Client: My target is a DUF2218 domain-containing protein from Gammaproteobacteria, with this sequence: MSSQFQALYQSQATLHSEHVVKYLVTLCRHFARKVPATWDETQGQIEFPVGVTTLTVCEKNQTLTFVCQGDREQNVAAQRAVIDSHIDMFSRRESIALEWQATSLA

The starting design is a 92-residue minibinder: SLSLEEHVERAARLIRELAKYKISELTEEEIIERFRRIYEVVKAVPEEEKEEFFRRIVKLAEKVKSESDAAAFLYFDLSDYLEEYLELKRQQ

The two are predicted to dock like this:
Amino acid sequence: MSSQFQALYQSQATLHSEHVVKYLVTLCRHFARKVPATWDETQGQIEFPVGVTTLTVCEKNQTLTFVCQGDREQNVAAQRAVIDSHIDMFSRRESIALEWQATSLA
Amino acid sequence: SLSLEEHVERAARLIRELAKYKISELTEEEIIERFRRIYEVVKAVPEEEKEEFFRRIVKLAEKVKSESDAAAFLYFDLSDYLEEYLELKRQQ
Repeated sequence: MSSQFQALYQSQATLHSEHVVKYLVTLCRHFARKVPATWDETQGQIEFPVGVTTLTVCEKNQTLTFVCQGDREQNVAAQRAVIDSHIDMFSRRESIALEWQATSLA
Repeated sequence: SLSLEEHVERAARLIRELAKYKISELTEEEIIERFRRIYEVVKAVPEEEKEEFFRRIVKLAEKVKSESDAAAFLYFDLSDYLEEYLELKRQQ
């Protein structure tokens, strides 16, 4: 019944890389300087002002999955924009552009 | 190729335009596009000028952050981006 408290919208993207653990740790560590964030080498959570983004590594498949959640579509979009810009910065050798699923209700 | 001042002016214009809006007043596409345009300016700045450029645009974003939640979130994002940039530079 968590949706009873407010509607949650979400959008998801997955990238494939042999560096996914590094990307998870680097992203969470840097955001933790400004916002609450928790992580280990397989999961992370970043509490942005506009919503929550979770990160999940599957080391076997070498994937990192982002799920951005917010109480309105616009807040999901703001998180996607921030994730896109930061992934671009520290994945430069791979030219990663995330493909986000259409924002939907969870 | 633009000068540092010209890069700063382009980013400042885009930052001030975003600050006019609450996040709820924009569509998803508009939010994504406005952030993308700001970061295109960032990417266009030569490496040797990037640190000074970031310091200037973060200072500008800080000045307008109280005007809207969109401006506040942009300030958060740009200041975090600068910190990531500096950290990556030190690792090199």

How does it sit?

Consultant: Every structure and binding outcome here is computed, and nothing was measured. The binder mainly uses two helices. On helix 2, Ile31, Ile32, Phe35 and Tyr39 follow the target helix from Gln74 to Ser85. On helix 4, Phe73 and Phe76 cover a hydrophobic patch around target Phe48, while Asp77, Asp80, Glu83 and Glu84 face the region of target His30, Lys34 and His86.

Client: What happens in the first round, with K43R and E83H?

Consultant: The pair is predicted to diminish binding, so the start remains the working design. Binder Arg43 keeps the salt bridge to target Asp88, but His83 trades the bridge to target Lys34 for a hydrogen bond to Arg33. Losing that charge pair may be the cost, though neither swap is isolated.

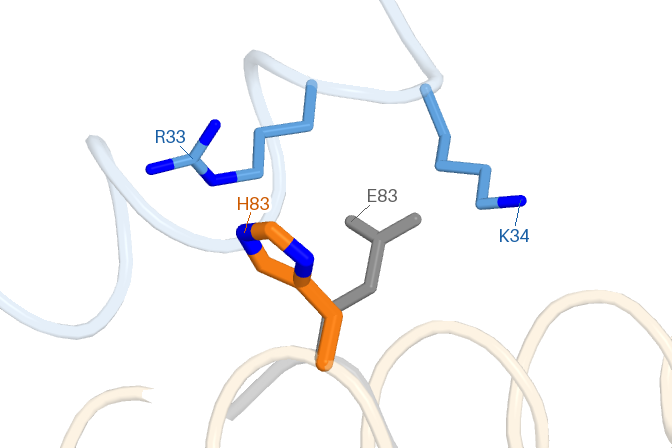
E83H beside target Arg33 and Lys34, with the old side chain gray, the new one orange and target residues blue. Dashes in these pictures mark polar contacts in a single prediction; only those that persist from model to model count as bonds in the text.

Client: And D80S on its own?

Consultant: This is expected to be a much stronger binder, and it becomes the working design. Binder Asp80 lay against target Phe31 and hydrogen-bonded to His86; serine instead bonds to the backbone of target His30. A small, neutral hydroxyl probably fits this close approach better than a carboxylate, which is costly to shield from water.

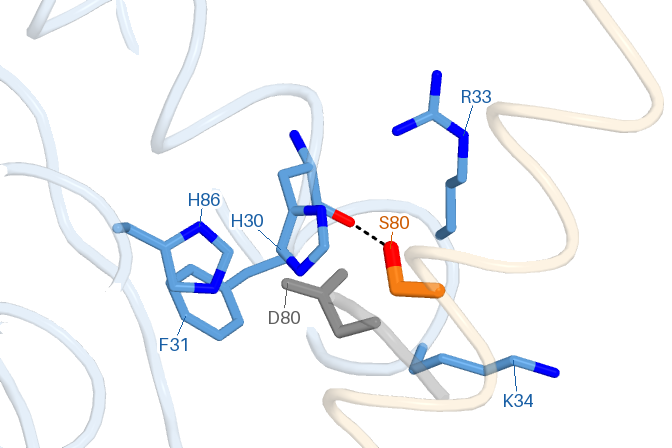
D80S among target His30, Phe31, Lys34 and His86.

Client: How about S24T with K50Y?

Consultant: Together they are computed to be unfavorable, and both are dropped. Binder loop position 24 rests on target Arg72 either way. On helix 3, tyrosine removes a positive charge near target Arg92 but only grazes the surface. Binder Ser80 also loses its bond to the target His30 backbone, which might matter more.

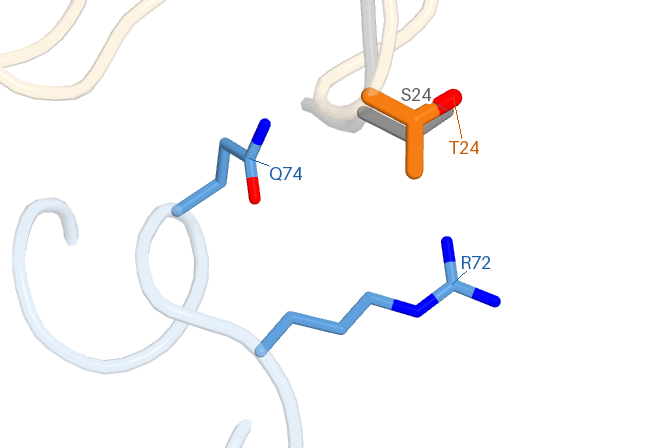
S24T near target Arg72 and Gln74.

Client: What do D77A and E83D do?

Consultant: Predicted binding hardly moves, so neither is kept. Binder Ala77 gives up hydrogen bonds to target His30 and His86, while the shorter Asp83 still reaches target Lys34. The bonds from binder Asp77 seem to bring little net benefit.

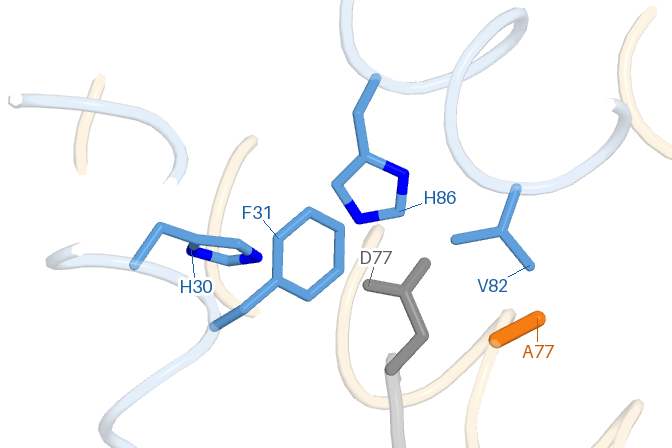
D77A facing target His30, Val82 and His86.

Client: What about S80R?

Consultant: It is predicted to diminish binding sharply. Serine nestled against target His30, whereas the arginine version has no reliable placement on the target. Presumably a long, charged side chain cannot fit there. Binder Ser80 stays.

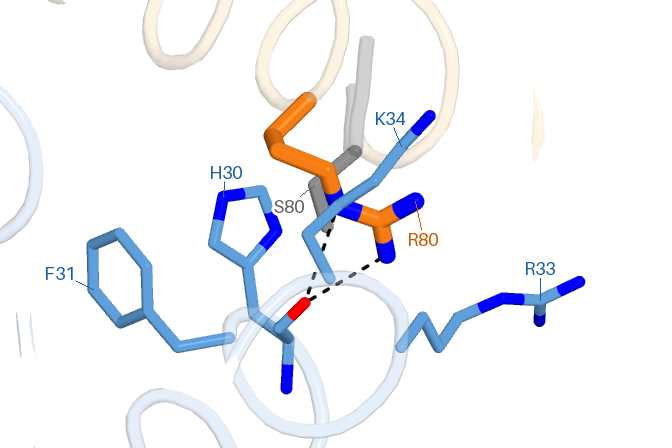
S80R with target His30, Phe31, Arg33 and Lys34.

Client: How does the round with I31K and E87R go?

Consultant: Expect a far weaker binder, which is set aside. Binder Ile31 lay against target Gln74, Ala77 and Ala78, and binder Glu87 paired with target Arg33. No dependable complex emerges afterward. Burying lysine against alanines or facing arginine with arginine could each be responsible.

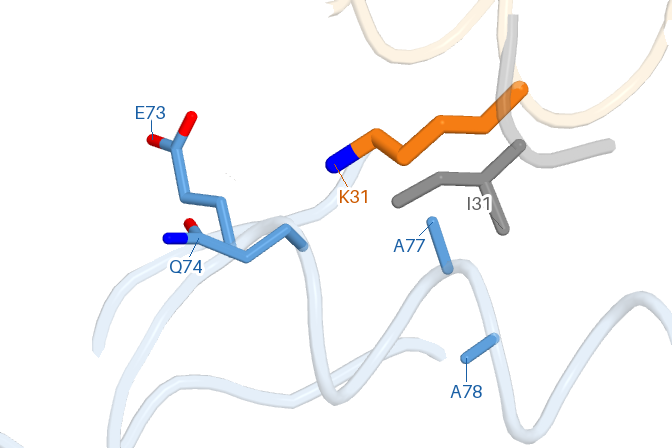
I31K beside target Gln74, Ala77 and Ala78.

Client: And I23L with D77S?

Consultant: These swaps are predicted to boost binding, and both join the working design. In the binder's loop, Ile23 leaned on target Gln74, while leucine brushes it and several neighbors. Binder Ser77 abandons the bonds to target His30 and His86 and only skims the surface. Shedding a partly buried charge may help, but alanine there showed no gain in its pairing, so the credit is unsettled.

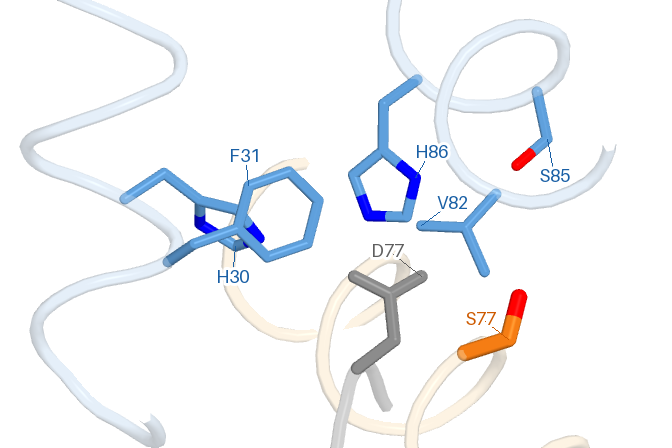
D77S near target His30, Val82, Ser85 and His86.

Client: What does S24T do alone?

Consultant: It is computed to be roughly neutral and is not kept. Threonine rests on target Arg72, which serine only grazed. That hints that K50Y caused the earlier loss, although the working design has since changed.

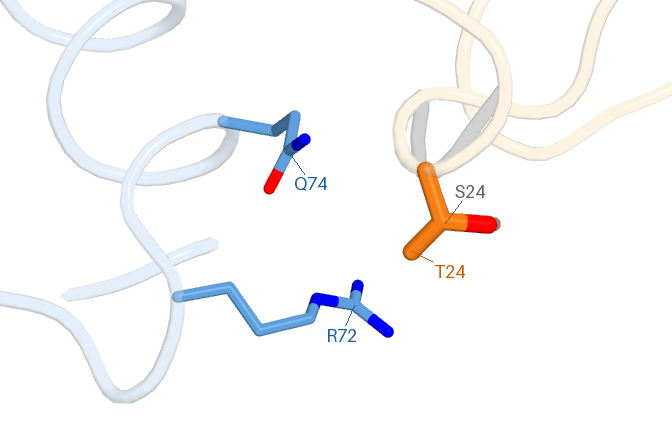
S24T alongside target Arg72 and Gln74.

Client: What comes of F73W and E84H?

Consultant: The variant is expected to bind about equally well, so the working design stands. Binder Trp73 covers much the same hydrophobic patch as phenylalanine and adds a hydrogen bond to the target Ala78 backbone. Binder His84 still touches target His30 and Met89, but loses glutamate's bond to the former and its contact with target Phe90. The effects could be small or could cancel.

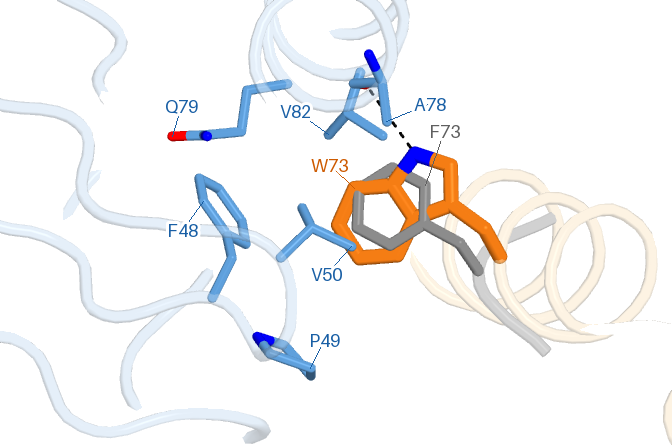
F73W among target Phe48, Pro49, Val50, Ala78 and Val82.

Client: And E28Y together with D69Q?

Consultant: That combination is computed to be strongly unfavorable and is discarded. On helix 2, Tyr28 keeps glutamate's hydrogen bond to target Thr103 and adds one to Arg80. Binder Gln69, however, loses aspartate's salt bridge to target Arg72. That loss or tyrosine's bulk may outweigh the new contacts.

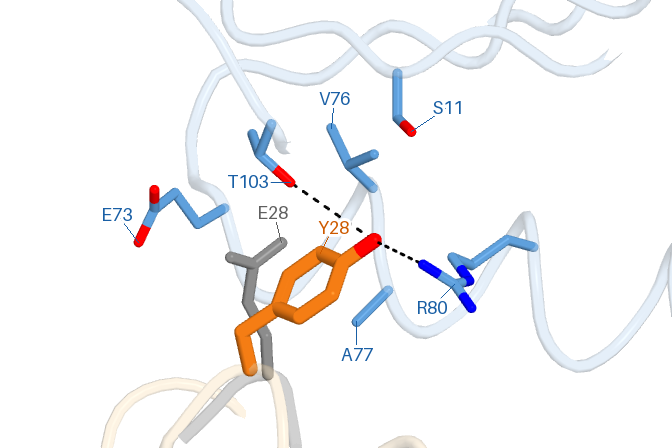
E28Y near target Glu73, Val76, Ala77, Arg80 and Thr103.

Client: How do S79D and S80T fare?

Consultant: They leave predicted binding about level, and neither is carried forward. Binder Asp79 turns a faint contact with target Lys34 into a salt bridge. Binder Thr80 settles against target Phe31, without serine's backbone hydrogen bond to His30. The site apparently tolerates another small hydroxyl residue, at least in this pairing.

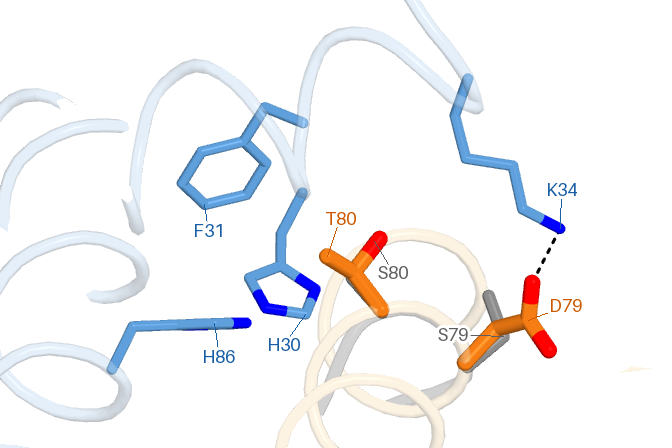
S80T and S79D with target His30, Phe31, Lys34 and His86.

Client: What about L26K and S77E?

Consultant: A much weaker binder is expected, with no trustworthy bound arrangement, so both are rejected. Binder Leu26 made a backbone hydrogen bond to target Gln74, and binder Ser77 sat lightly by target Val82 and His86. Glutamate may crowd that spot, or lysine may unsettle the loop; this round cannot separate them.

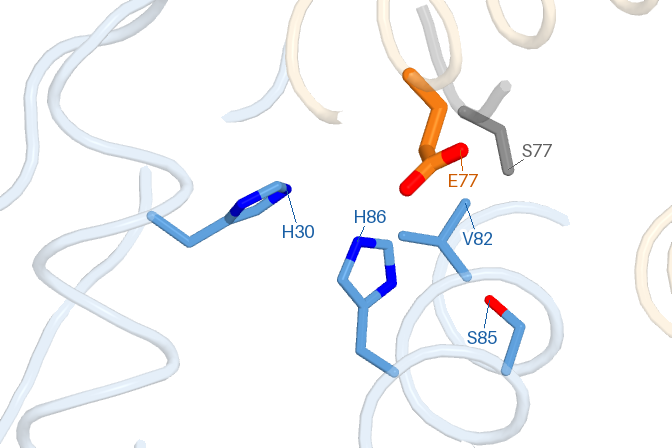
S77E facing target His30, Val82, Ser85 and His86.

Client: And F35V with K43R?

Consultant: Little change in binding is predicted, and neither stays. Binder Val35 still meets target Ala81, so an aromatic ring seems optional, and binder Arg43 preserves the bridge to target Asp88. This points toward E83H as the likelier liability in the first round.

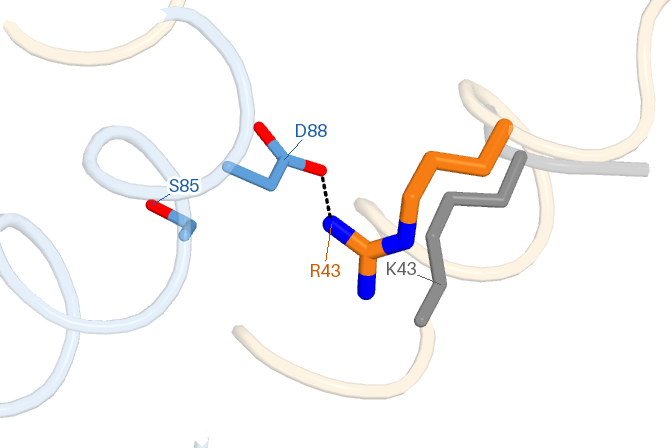
K43R beside target Ser85 and Asp88.

Client: What does S24K bring?

Consultant: It is computed to be neither favorable nor unfavorable, so serine remains. Lysine makes more contact with target Arg72 but brings a like charge close. Perhaps this loop is exposed enough for water to soften the repulsion.

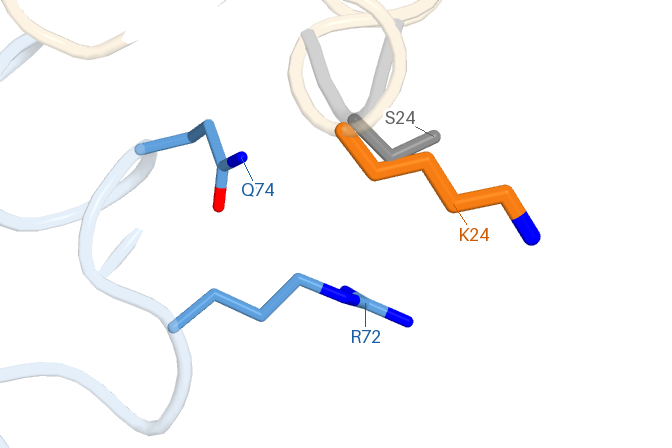
S24K next to target Arg72 and Gln74.

Client: And E28Q?

Consultant: Binding is expected to hold steady, and glutamate is retained. Glutamine keeps the hydrogen bond to target Thr103 and replaces the charge repulsion with target Glu73 by another hydrogen bond. That repulsion therefore seems to cost little.

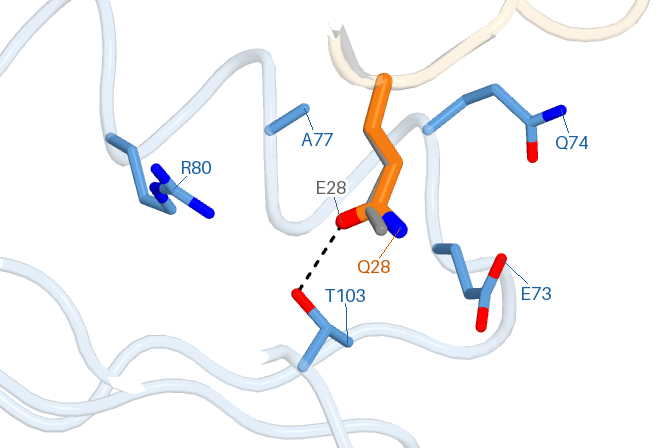
E28Q among target Glu73, Ala77 and Thr103.

Client: What happens with E28K and E83I?

Consultant: They are predicted to diminish binding and are left behind. Binder Lys28 gains a salt bridge to target Glu73 but loses the bond to Thr103. Binder Ile83 touches target Arg33 and forfeits the bridge to Lys34. Either could hurt, though both rounds that remove the acid at binder position 83 come out worse.

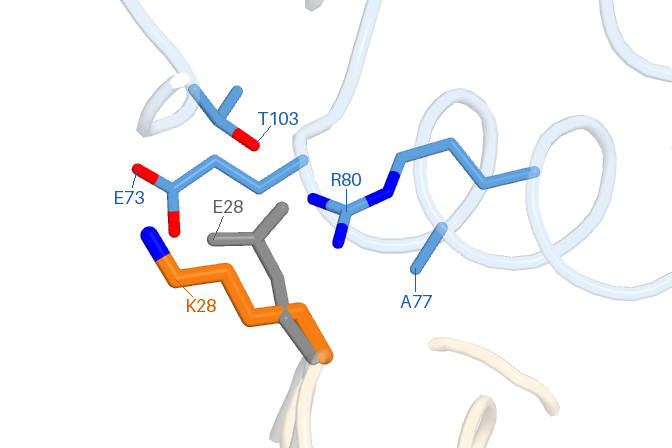
E28K near target Glu73, Ala77, Arg80 and Thr103.

Client: How about Y39F and E83D?

Consultant: The computed effect is negligible, so the working design is unchanged. Binder Phe39 lies on target Ser85 as tyrosine did, suggesting the hydroxyl is dispensable. Binder Asp83 again holds the bridge to target Lys34, so charge appears to matter more than length.

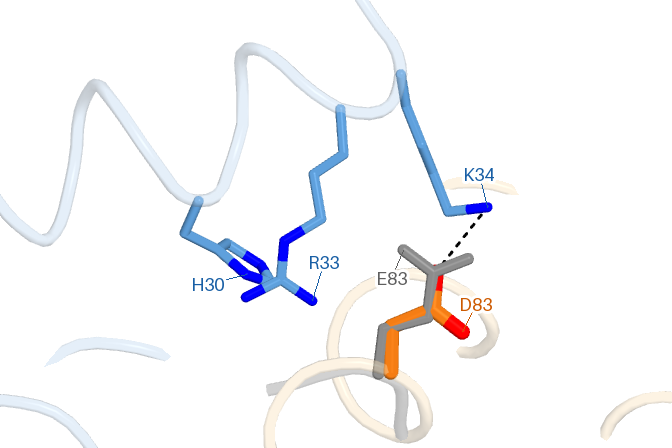
E83D with target His30, Arg33 and Lys34.

Client: And F54L with E84F?

Consultant: This is expected to be a stronger binder, and both swaps are kept. Binder Glu84 hydrogen-bonded to target His30 and touched Met89 and Phe90. Phenylalanine gives up the bond, keeps those neighbors and also reaches target Thr26, Leu27 and His86, plausibly filling a largely hydrophobic pocket. Binder position 54, on helix 3, has no consistent target contact before or after. E84F is thus the likelier contributor, though F54L could act through the fold.

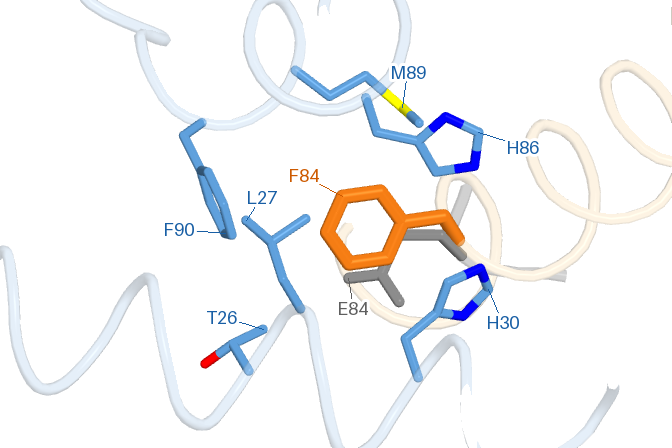
E84F among target Thr26, Leu27, His30, His86, Met89 and Phe90.

Client: Which design comes out best overall?

Consultant: The one carrying I23L, F54L, D77S, D80S and E84F. It is expected to be a far stronger binder than the start, and its interface is modelled with confidence.

Its sequence is: SLSLEEHVERAARLIRELAKYKLSELTEEEIIERFRRIYEVVKAVPEEEKEEFLRRIVKLAEKVKSESDAAAFLYFSLSSYLEFYLELKRQQ

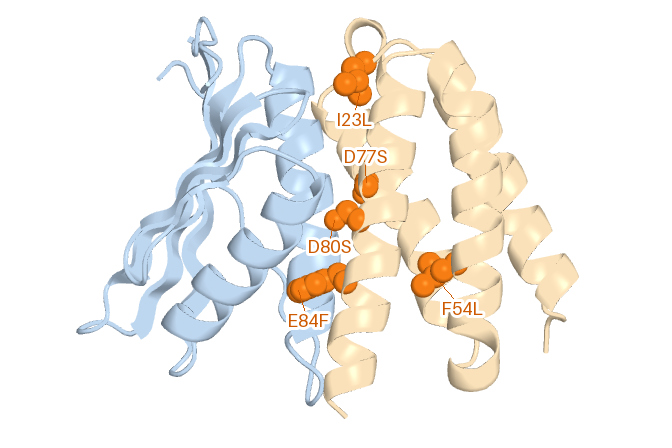
The whole final complex, with the target pale blue, the binder pale orange and side chains that differ from the start as orange spheres.

Client: So what does this target want from a binder?

Consultant: The predictions most clearly favor a small, neutral side chain at binder position 80, with serine bonding to target His30 and His86. Around it they favor aromatics: binder Phe73 and Phe76 over the patch including target Phe31, Phe48 and Val82, and probably binder Phe84 by target Leu27 and Phe90. Helix 2 supplies hydrophobic residues at 31, 32 and 35 against target Ala77 and Ala81.

At the edges, the favored designs keep an acid at binder 83 for target Lys34, an acid at 69 for target Arg72, and lysine or arginine at 43 for target Asp88. Glutamate or glutamine suits binder 28, a small residue suffices at 77, and 24 is permissive.

The predictions argue directly against aspartate or arginine at binder 80. With less certainty, because those swaps came in pairs, they also disfavor lysine at 26 or 31, tyrosine or lysine at 28, tyrosine at 50, glutamate at 77, arginine at 87, and removing the acids at 69 or 83.